User: My starting design is a nanobody against bacterial ribosomal RNA small subunit methyltransferase D. How does it sit?

Target: MPYYVRIIGGSLRGRRLRVVTEPPELRPIADRAREALFNILRRWEKERLFIDVFAGSGSVGIEALSRGAQQAVFIEKHPRLVRLLKDQLQQLGLAERATVLQADAYRWAQHWTPPKEPVTVFLGPPYADFVRRAVEMRQLIAELQAKLPPDSVLVVQTDSVYPPTELPDADHWEVRRYGRTQLCFWHKTNHAPF

Starting design: EVQLVESGGGLVQPGGSLRLSCAASGSIFIINSGAWYRQAPGKGRELVAGIFSDDLTAYADSVKGRFTISRDNAKNTLYLQMNSLRPEDTAVYYCAFSILVPGSDPSHLYWGQGTLVTVSS

Computed backbone of the complex, before any changes:
Amino acid sequence: MPYYVRIIGGSLRGRRLRVVTEPPELRPIADRAREALFNILRRWEKERLFIDVFAGSGSVGIEALSRGAQQAVFIEKHPRLVRLLKDQLQQLGLAERATVLQADAYRWAQHWTPPKEPVTVFLGPPYADFVRRAVEMRQLIAELQAKLPPDSVLVVQTDSVYPPTELPDADHWEVRRYGRTQLCFWHKTNHAPF
Amino acid sequence: EVQLVESGGGLVQPGGSLRLSCAASGSIFIINSGAWYRQAPGKGRELVAGIFSDDLTAYADSVKGRFTISRDNAKNTLYLQMNSLRPEDTAVYYCAFSILVPGSDPSHLYWGQGTLVTVSS
Repeated sequence: MPYYVRIIGGSLRGRRLRVVTEPPELRPIADRAREALFNILRRWEKERLFIDVFAGSGSVGIEALSRGAQQAVFIEKHPRLVRLLKDQLQQLGLAERATVLQADAYRWAQHWTPPKEPVTVFLGPPYADFVRRAVEMRQLIAELQAKLPPDSVLVVQTDSVYPPTELPDADHWEVRRYGRTQLCFWHKTNHAPF
Repeated sequence: EVQLVESGGGLVQPGGSLRLSCAASGSIFIINSGAWYRQAPGKGRELVAGIFSDDLTAYADSVKGRFTISRDNAKNTLYLQMNSLRPEDTAVYYCAFSILVPGSDPSHLYWGQGTLVTVSS
């Protein structure tokens, strides 16, 4: 049985997105956590590039576009998820504001050249990557922290069992928990509380 | 209030086995996920095994094939079966639970006090 989530806010509020929920690693961020994410990101979501890394079904990047992101880039390695995402972007009339890159996020981050303007980046990796690929995950986060222009925001979704003190630049993350999901927020060059 | 009690550590020879236990007790709560961490002398804390909120498990490469995490939901207990132990596995082992108390929105991370495992010939 296919599952749907709804776009919570913005110009496409109420529209449904088909999502993949099997296997469990592919399940999208919960609606409550996605809503909270964008409530916190209000100042950093409009008129910017939004990058949805480990995009899955793309629910986060599509929500950003609905809420006024100028453009969105979706990084996803699975060909079936890439096809689903491209189809949904077309159906929603978002194709001209979106780029879907079929790519491994760890390699993408190494070769990515950031723009000069501030960017909002969301990392939603499989929870297992924080254990099986812990070194590469820390390096990916550090690479983005180094590359991001001033006033950019990096958000990392983790399992709530993950200690935020293990993140690079640990003292400068703001952490929010929503049920089983943990969202960690890092702001480049200005670490004011969210 | 939730408390975590770890047990099962000790001194063991290389190649030996130990089973660590971590029991959660207290008022009514829901365990979202559980993990085992270790910290060797002079080193940073390392996540070695987790059972995550999606019910999947994962292991650090350094212990994969030798360690097994499991959970007994009836006893609110997390286990780490450690086989084929090596001197480099010597560390203080900490359990962690992410716990939601019903009626509370945020889950909270709870830590055990740590149990020492020494692998020495």

Reply: All structures and outcomes here come from computation, not experiment. Numbering is sequential along each chain, with no antibody scheme.

Binder S33, A35, F52, S98 and L109 surround target V161, while framework Y37 and W111 rest against target P163. Binder S33 and S53 hydrogen-bond to target D159, S98 to target S160, and S107 to the backbone of target G179. Each candidate is compared with its parent, the best design so far.

User: How does predicted affinity change with N32E, L56E and S107D?

Reply: N32 lies against target R180, L56 meets target E25, and S107 bonds to target G179. Predicted affinity falls sharply, and no reliable pose emerges. Three added negative charges may be hard to accommodate, but their effects are not separated.

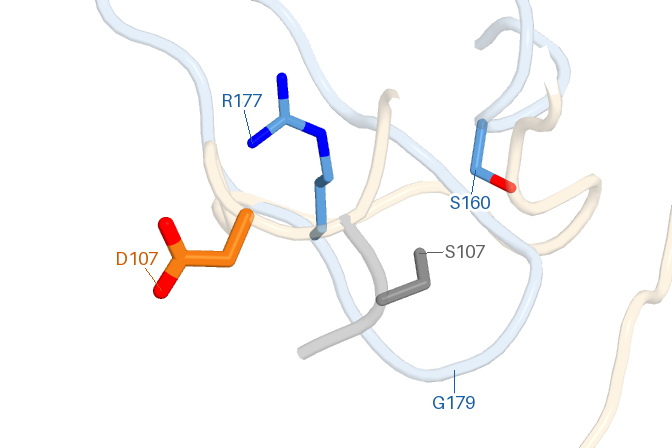
S107D laid onto the parent's pose, with the old side chain gray, the new one orange, and target S160, R177 and G179 blue. The close-ups each come from a single predicted structure, whose polar contacts are dashed; only those that persist from model to model count as bonds in the text.

User: If we introduce G34P, Y59F and F97L, should we expect improvement?

Reply: G34 and F97 graze target V161, and Y59 grazes target V131 and R132. Expect a large decline, with no dependable placement. Proline might distort the backbone beside binder S33, though the other edits could also contribute.

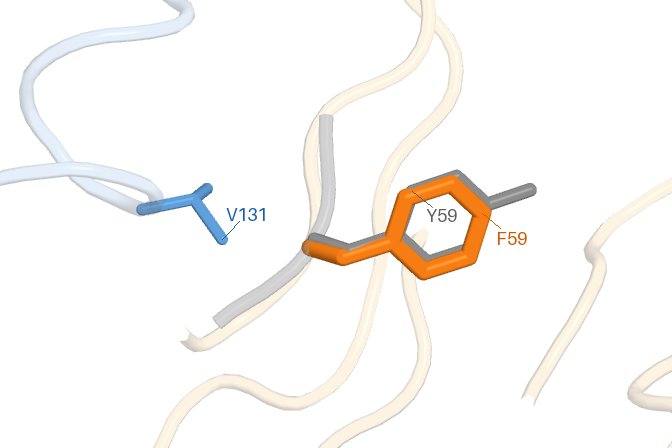
Y59F overlaid on the parent's pose near target V131.

User: Would dropping A96G from the panel mean missing a better binder?

Reply: A96 only brushes target V161. Keep the edit: it is predicted to bind better, and this candidate becomes the parent. Glycine makes the same marginal contact, so the contacts don't explain the gain.

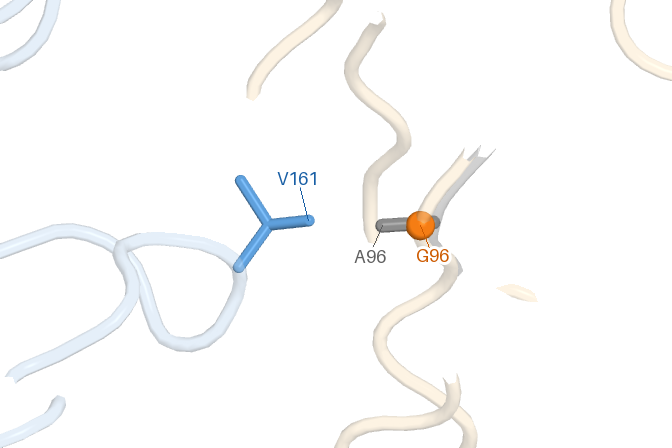
A96G beside target V161.

User: Would a candidate with S33R, Y59W and D105S outcompete this parent?

Reply: S33 bonds to target D159 and touches target V161, while Y59 is peripheral. D105 forms a salt bridge with target R32 and a hydrogen bond with target G179. The candidate is predicted to lose heavily, and its pose is uncertain. Arginine may overfill the serine's space, and removing the salt bridge could add to the cost.

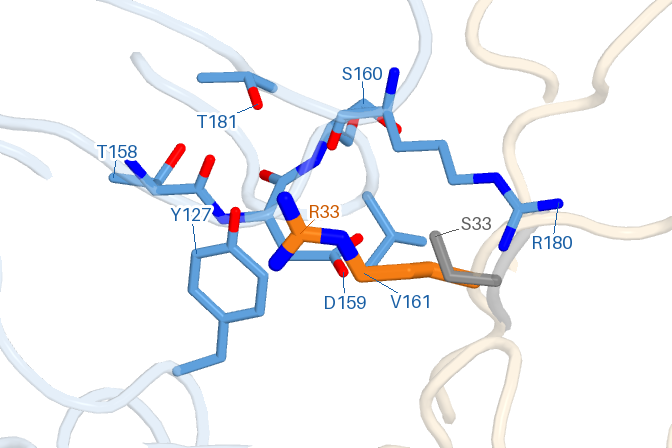
S33R overlaid on the parent's pose among target D159, S160, V161 and R180.

User: Describe the change in predicted affinity from D54G, V101L and P106N.

Reply: D54 skims target P24, E25 and Y127, V101 has no lasting contact, and P106 rests on target R177. Predicted affinity rises, and all three edits pass into the parent.

Neither G54 nor L101 holds a steady contact, and N106 only brushes target R177 and Y178. Binder S107 now packs against target G179, although F52 leaves target A128 and V131, and S53 loses its backbone bond to target D159. Freer loops may settle more comfortably, but no single edit can take the credit.

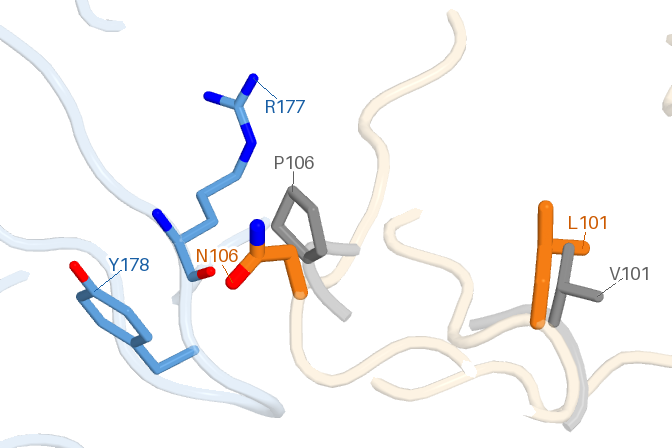
P106N and V101L with target R177 and Y178.

User: Should we expect S107D alone to improve the binder?

Reply: S107 sits against target G179 and hydrogen-bonds to its backbone. Expect a decline. D107 touches target G179 and R180, but now bonds to the glycine through its own backbone. Binder N32 loses its bond to target G179, L47 leaves target Y162, and F52 leaves target V161. The likely problem is that aspartate cannot replace serine's hydroxyl as a hydrogen-bond donor.

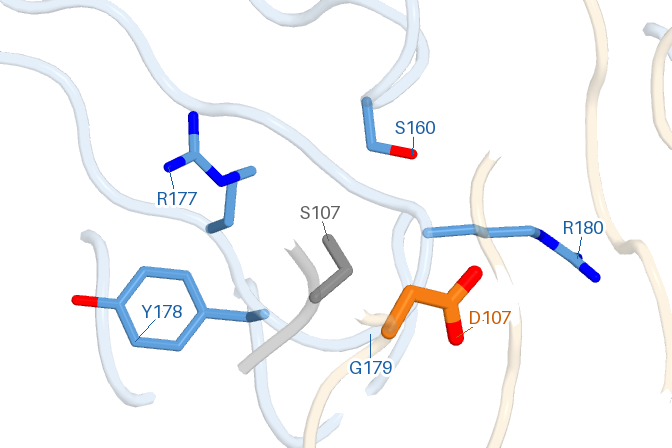
S107D among target S160, R177, G179 and R180.

User: If I drop the candidate with S53E, L56E and S107D, do I miss a better binder?

Reply: S53 touches target R180, L56 touches target E25, and S107 bonds to target G179. You can drop it, since predicted binding declines. E53 gains a salt bridge to target R27, but E56 faces the like charge of target E25. D107 again bonds through its backbone, and binder N32 again releases target G179, so S107D may be enough to explain the loss.

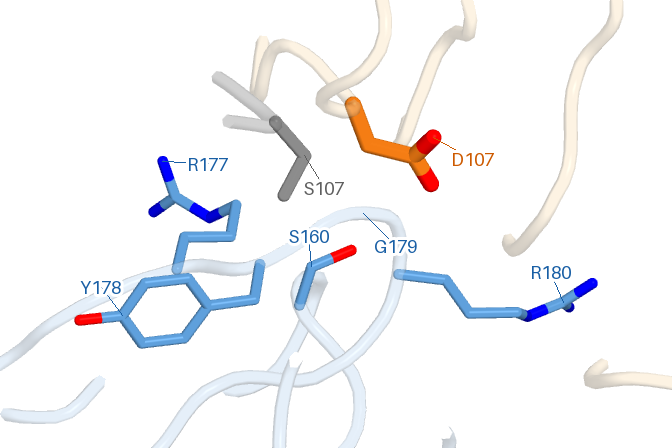
S107D near target Y178, G179 and R180.

User: Would S33N, L56I and S98T together outcompete the parent?

Reply: S33 and S98 flank target V161, bonding to target D159 and S160 respectively, and L56 meets target E25. The candidate is expected to lose by a wide margin. Both hydrogen bonds survive and I56 adds target P24, yet N33 and binder F52 lose target V161, and binder N32 loses its bond to target G179. Slightly larger side chains may upset a close fit even when their bonds persist.

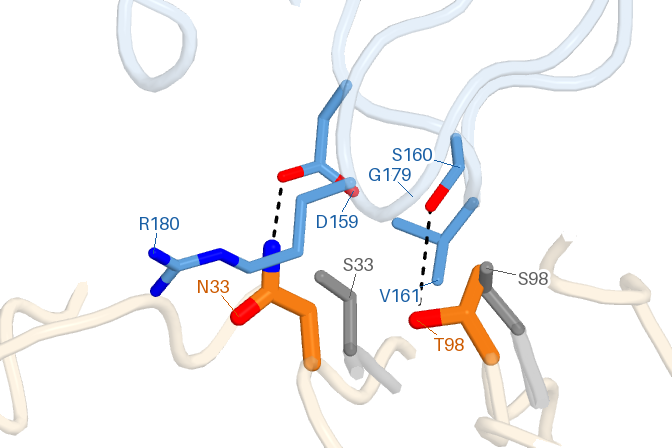
S33N and S98T beside target D159, S160 and V161.

User: What happens to predicted affinity with Y59L, S98N and L109H?

Reply: Y59 skims target V131 and R132. S98 bonds to target S160 and, like L109, lies against target V161. Predicted affinity falls steeply. L59 stays peripheral, N98 keeps the bond, and H109 turns to target S160 and R177. Binder positions 33, 52, 98 and 109 all lose their packing against target V161, which probably outweighs a new salt bridge from binder R45 to target E166.

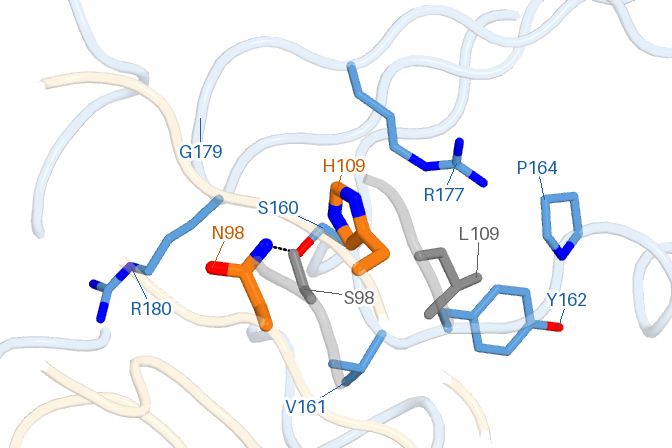
S98N and L109H around target S160, V161 and R177.

User: If we introduce G96A, N106P and S107D, is improvement expected?

Reply: G96 grazes target V161, N106 grazes target R177 and Y178, and S107 bonds to target G179. Expect a severe decline, without a trustworthy pose. Two reversions join an edit that is unfavorable alone, and proline may leave the loop less able to accommodate aspartate.

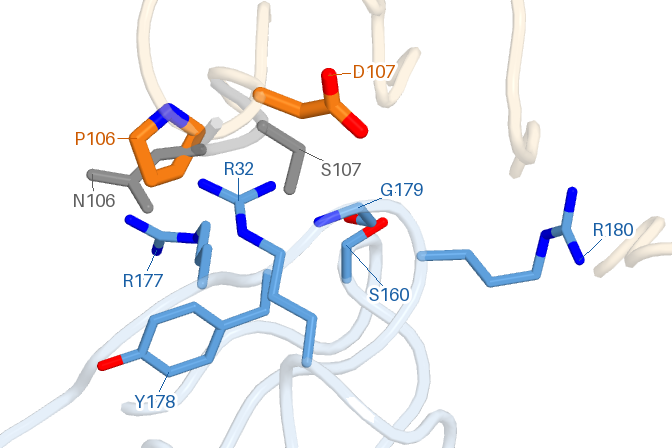
S107D and N106P overlaid on the parent's pose near target R177, Y178 and G179.

User: I'm tempted to skip S53E on its own. Would I miss a better binder?

Reply: S53 lies against target R180. You wouldn't: predicted binding is about the same, so the parent stays. E53 keeps that contact and pairs with target R27, while binder F52 slips off target V161. The salt bridge may merely offset that loss and the cost of stripping water from the charges.

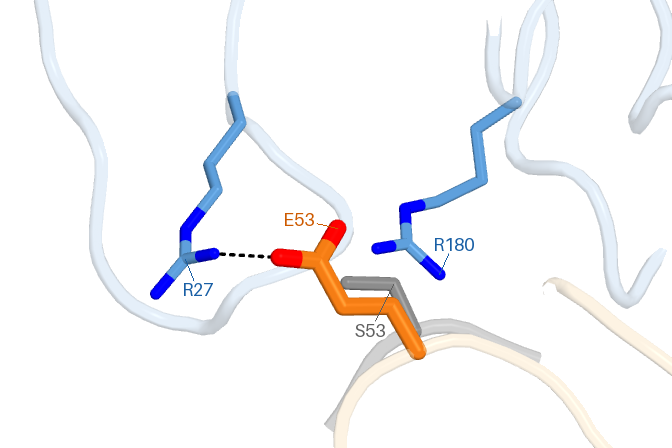
S53E with target R27 and R180.

User: Would a candidate carrying N32D, S53D and N106G beat the parent to the target?

Reply: N32 bonds to target G179 and R180, S53 touches that arginine, and N106 brushes target R177 and Y178. The prediction is that it loses. D53 forms salt bridges with target R27 and R180, and G106 makes little contact, but D32 loses both hydrogen bonds. Charge pairing may be a poor substitute for those bonds, though the edits are not isolated.

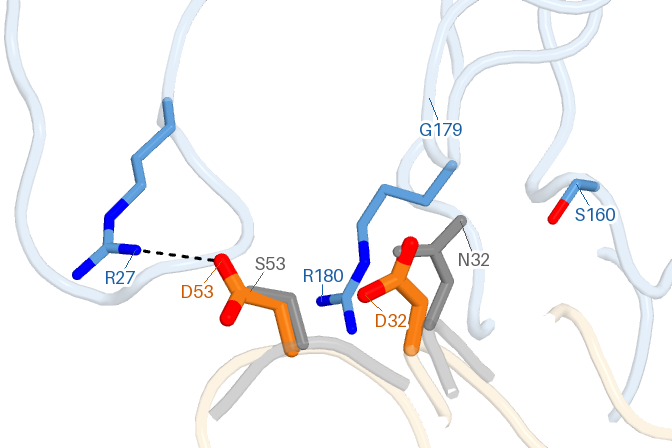
S53D and N32D near target R27, G179 and R180.

User: Describe the effect of S33W, G50F and F52N on predicted affinity.

Reply: S33 bonds to target D159, G50 grazes target V131, and F52 covers target Y127, D159 and V161. Predicted affinity drops greatly, and no convincing complex forms in the model. Plausibly, two new rings crowd small positions while a useful ring disappears.

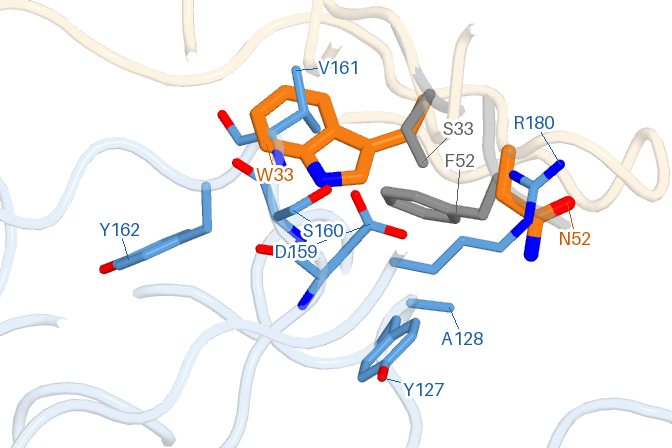
S33W and F52N overlaid on the parent's pose by target Y127, D159 and V161.

User: Should I expect a better binder from I31M, L56I and L109K?

Reply: I31 skims target R180, L56 meets target E25, and L109 rests on target V161. Expect a decline. M31 has no steady contact, and I56 still touches target E25. K109 keeps target V161 and bonds to the backbone of target Y162, but brings positive charge near target R177. That repulsion may contribute, as may binder N32 losing its bond to target G179.

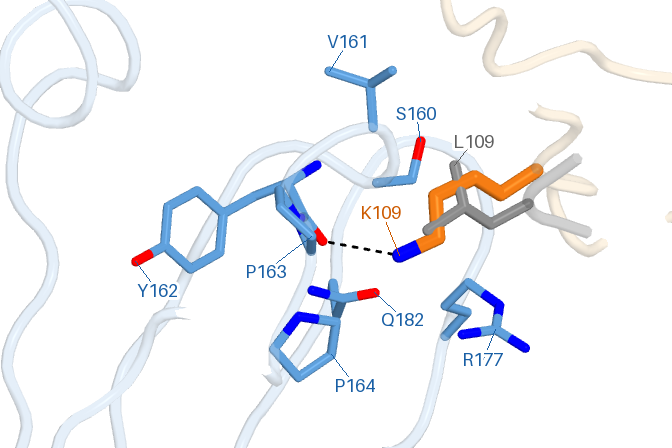
L109K among target V161, Y162 and R177.

User: Would L56E alone outcompete the parent?

Reply: L56 leans on target E25. The two designs look evenly matched in the predictions, so the parent stays. E56 sits near that like charge with no clear penalty, perhaps because water screens the pair.

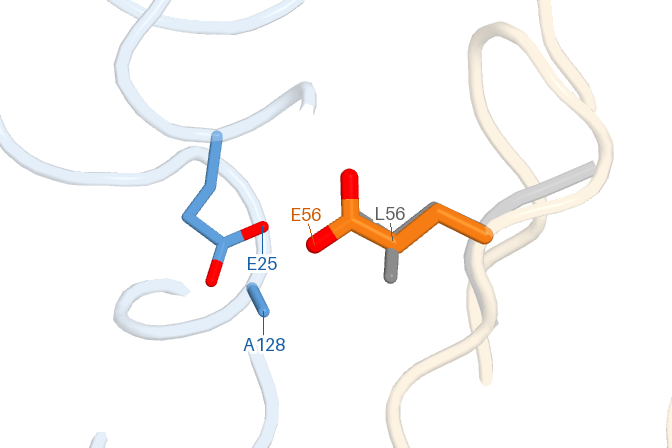
L56E beside target E25 and A128.

User: Which design comes out best, and what does this target want from a binder?

Reply: The best carries D54G, A96G, V101L and P106N. It is predicted to bind far better than the start, with moderate confidence in the modelled interface.

Final design: EVQLVESGGGLVQPGGSLRLSCAASGSIFIINSGAWYRQAPGKGRELVAGIFSGDLTAYADSVKGRFTISRDNAKNTLYLQMNSLRPEDTAVYYCGFSILLPGSDNSHLYWGQGTLVTVSS

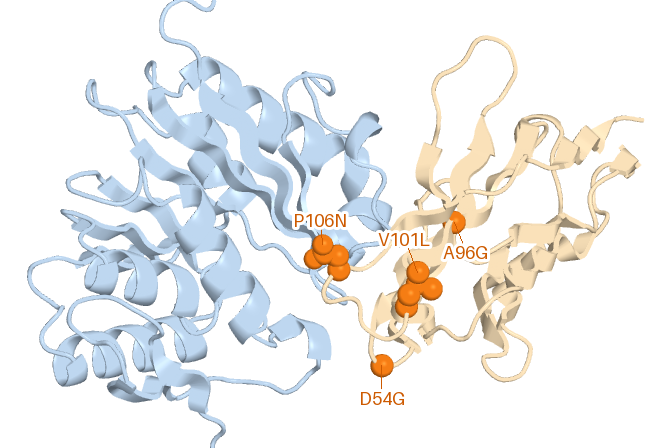
The final complex, with the target pale blue, the binder pale orange, and side chains that differ from the start as orange spheres.

The predictions favor a close fit around target V161, with small residues at binder 33, 35 and 98, an aromatic ring at 52 and an uncharged hydrophobic side chain at 109. Much of that evidence comes from combined edits. Binder Y37 and W111 cover target P163, though no candidate varies them.

They also favor neutral hydrogen-bond partners: binder S33 for target D159, S98 for target S160, and N32 and S107 for the backbone of target G179. Glycine is preferred at binder 96, as is the combination of G54, L101 and N106, despite little direct contact.

They disfavor aspartate at binder 107 and, less certainly, bulk at 33 or 98 and positive charge near target R177. Glutamate at binder 53 or 56 is tolerated without gain, and no candidate that adds acidic residues improves predicted binding, despite the nearby target arginines.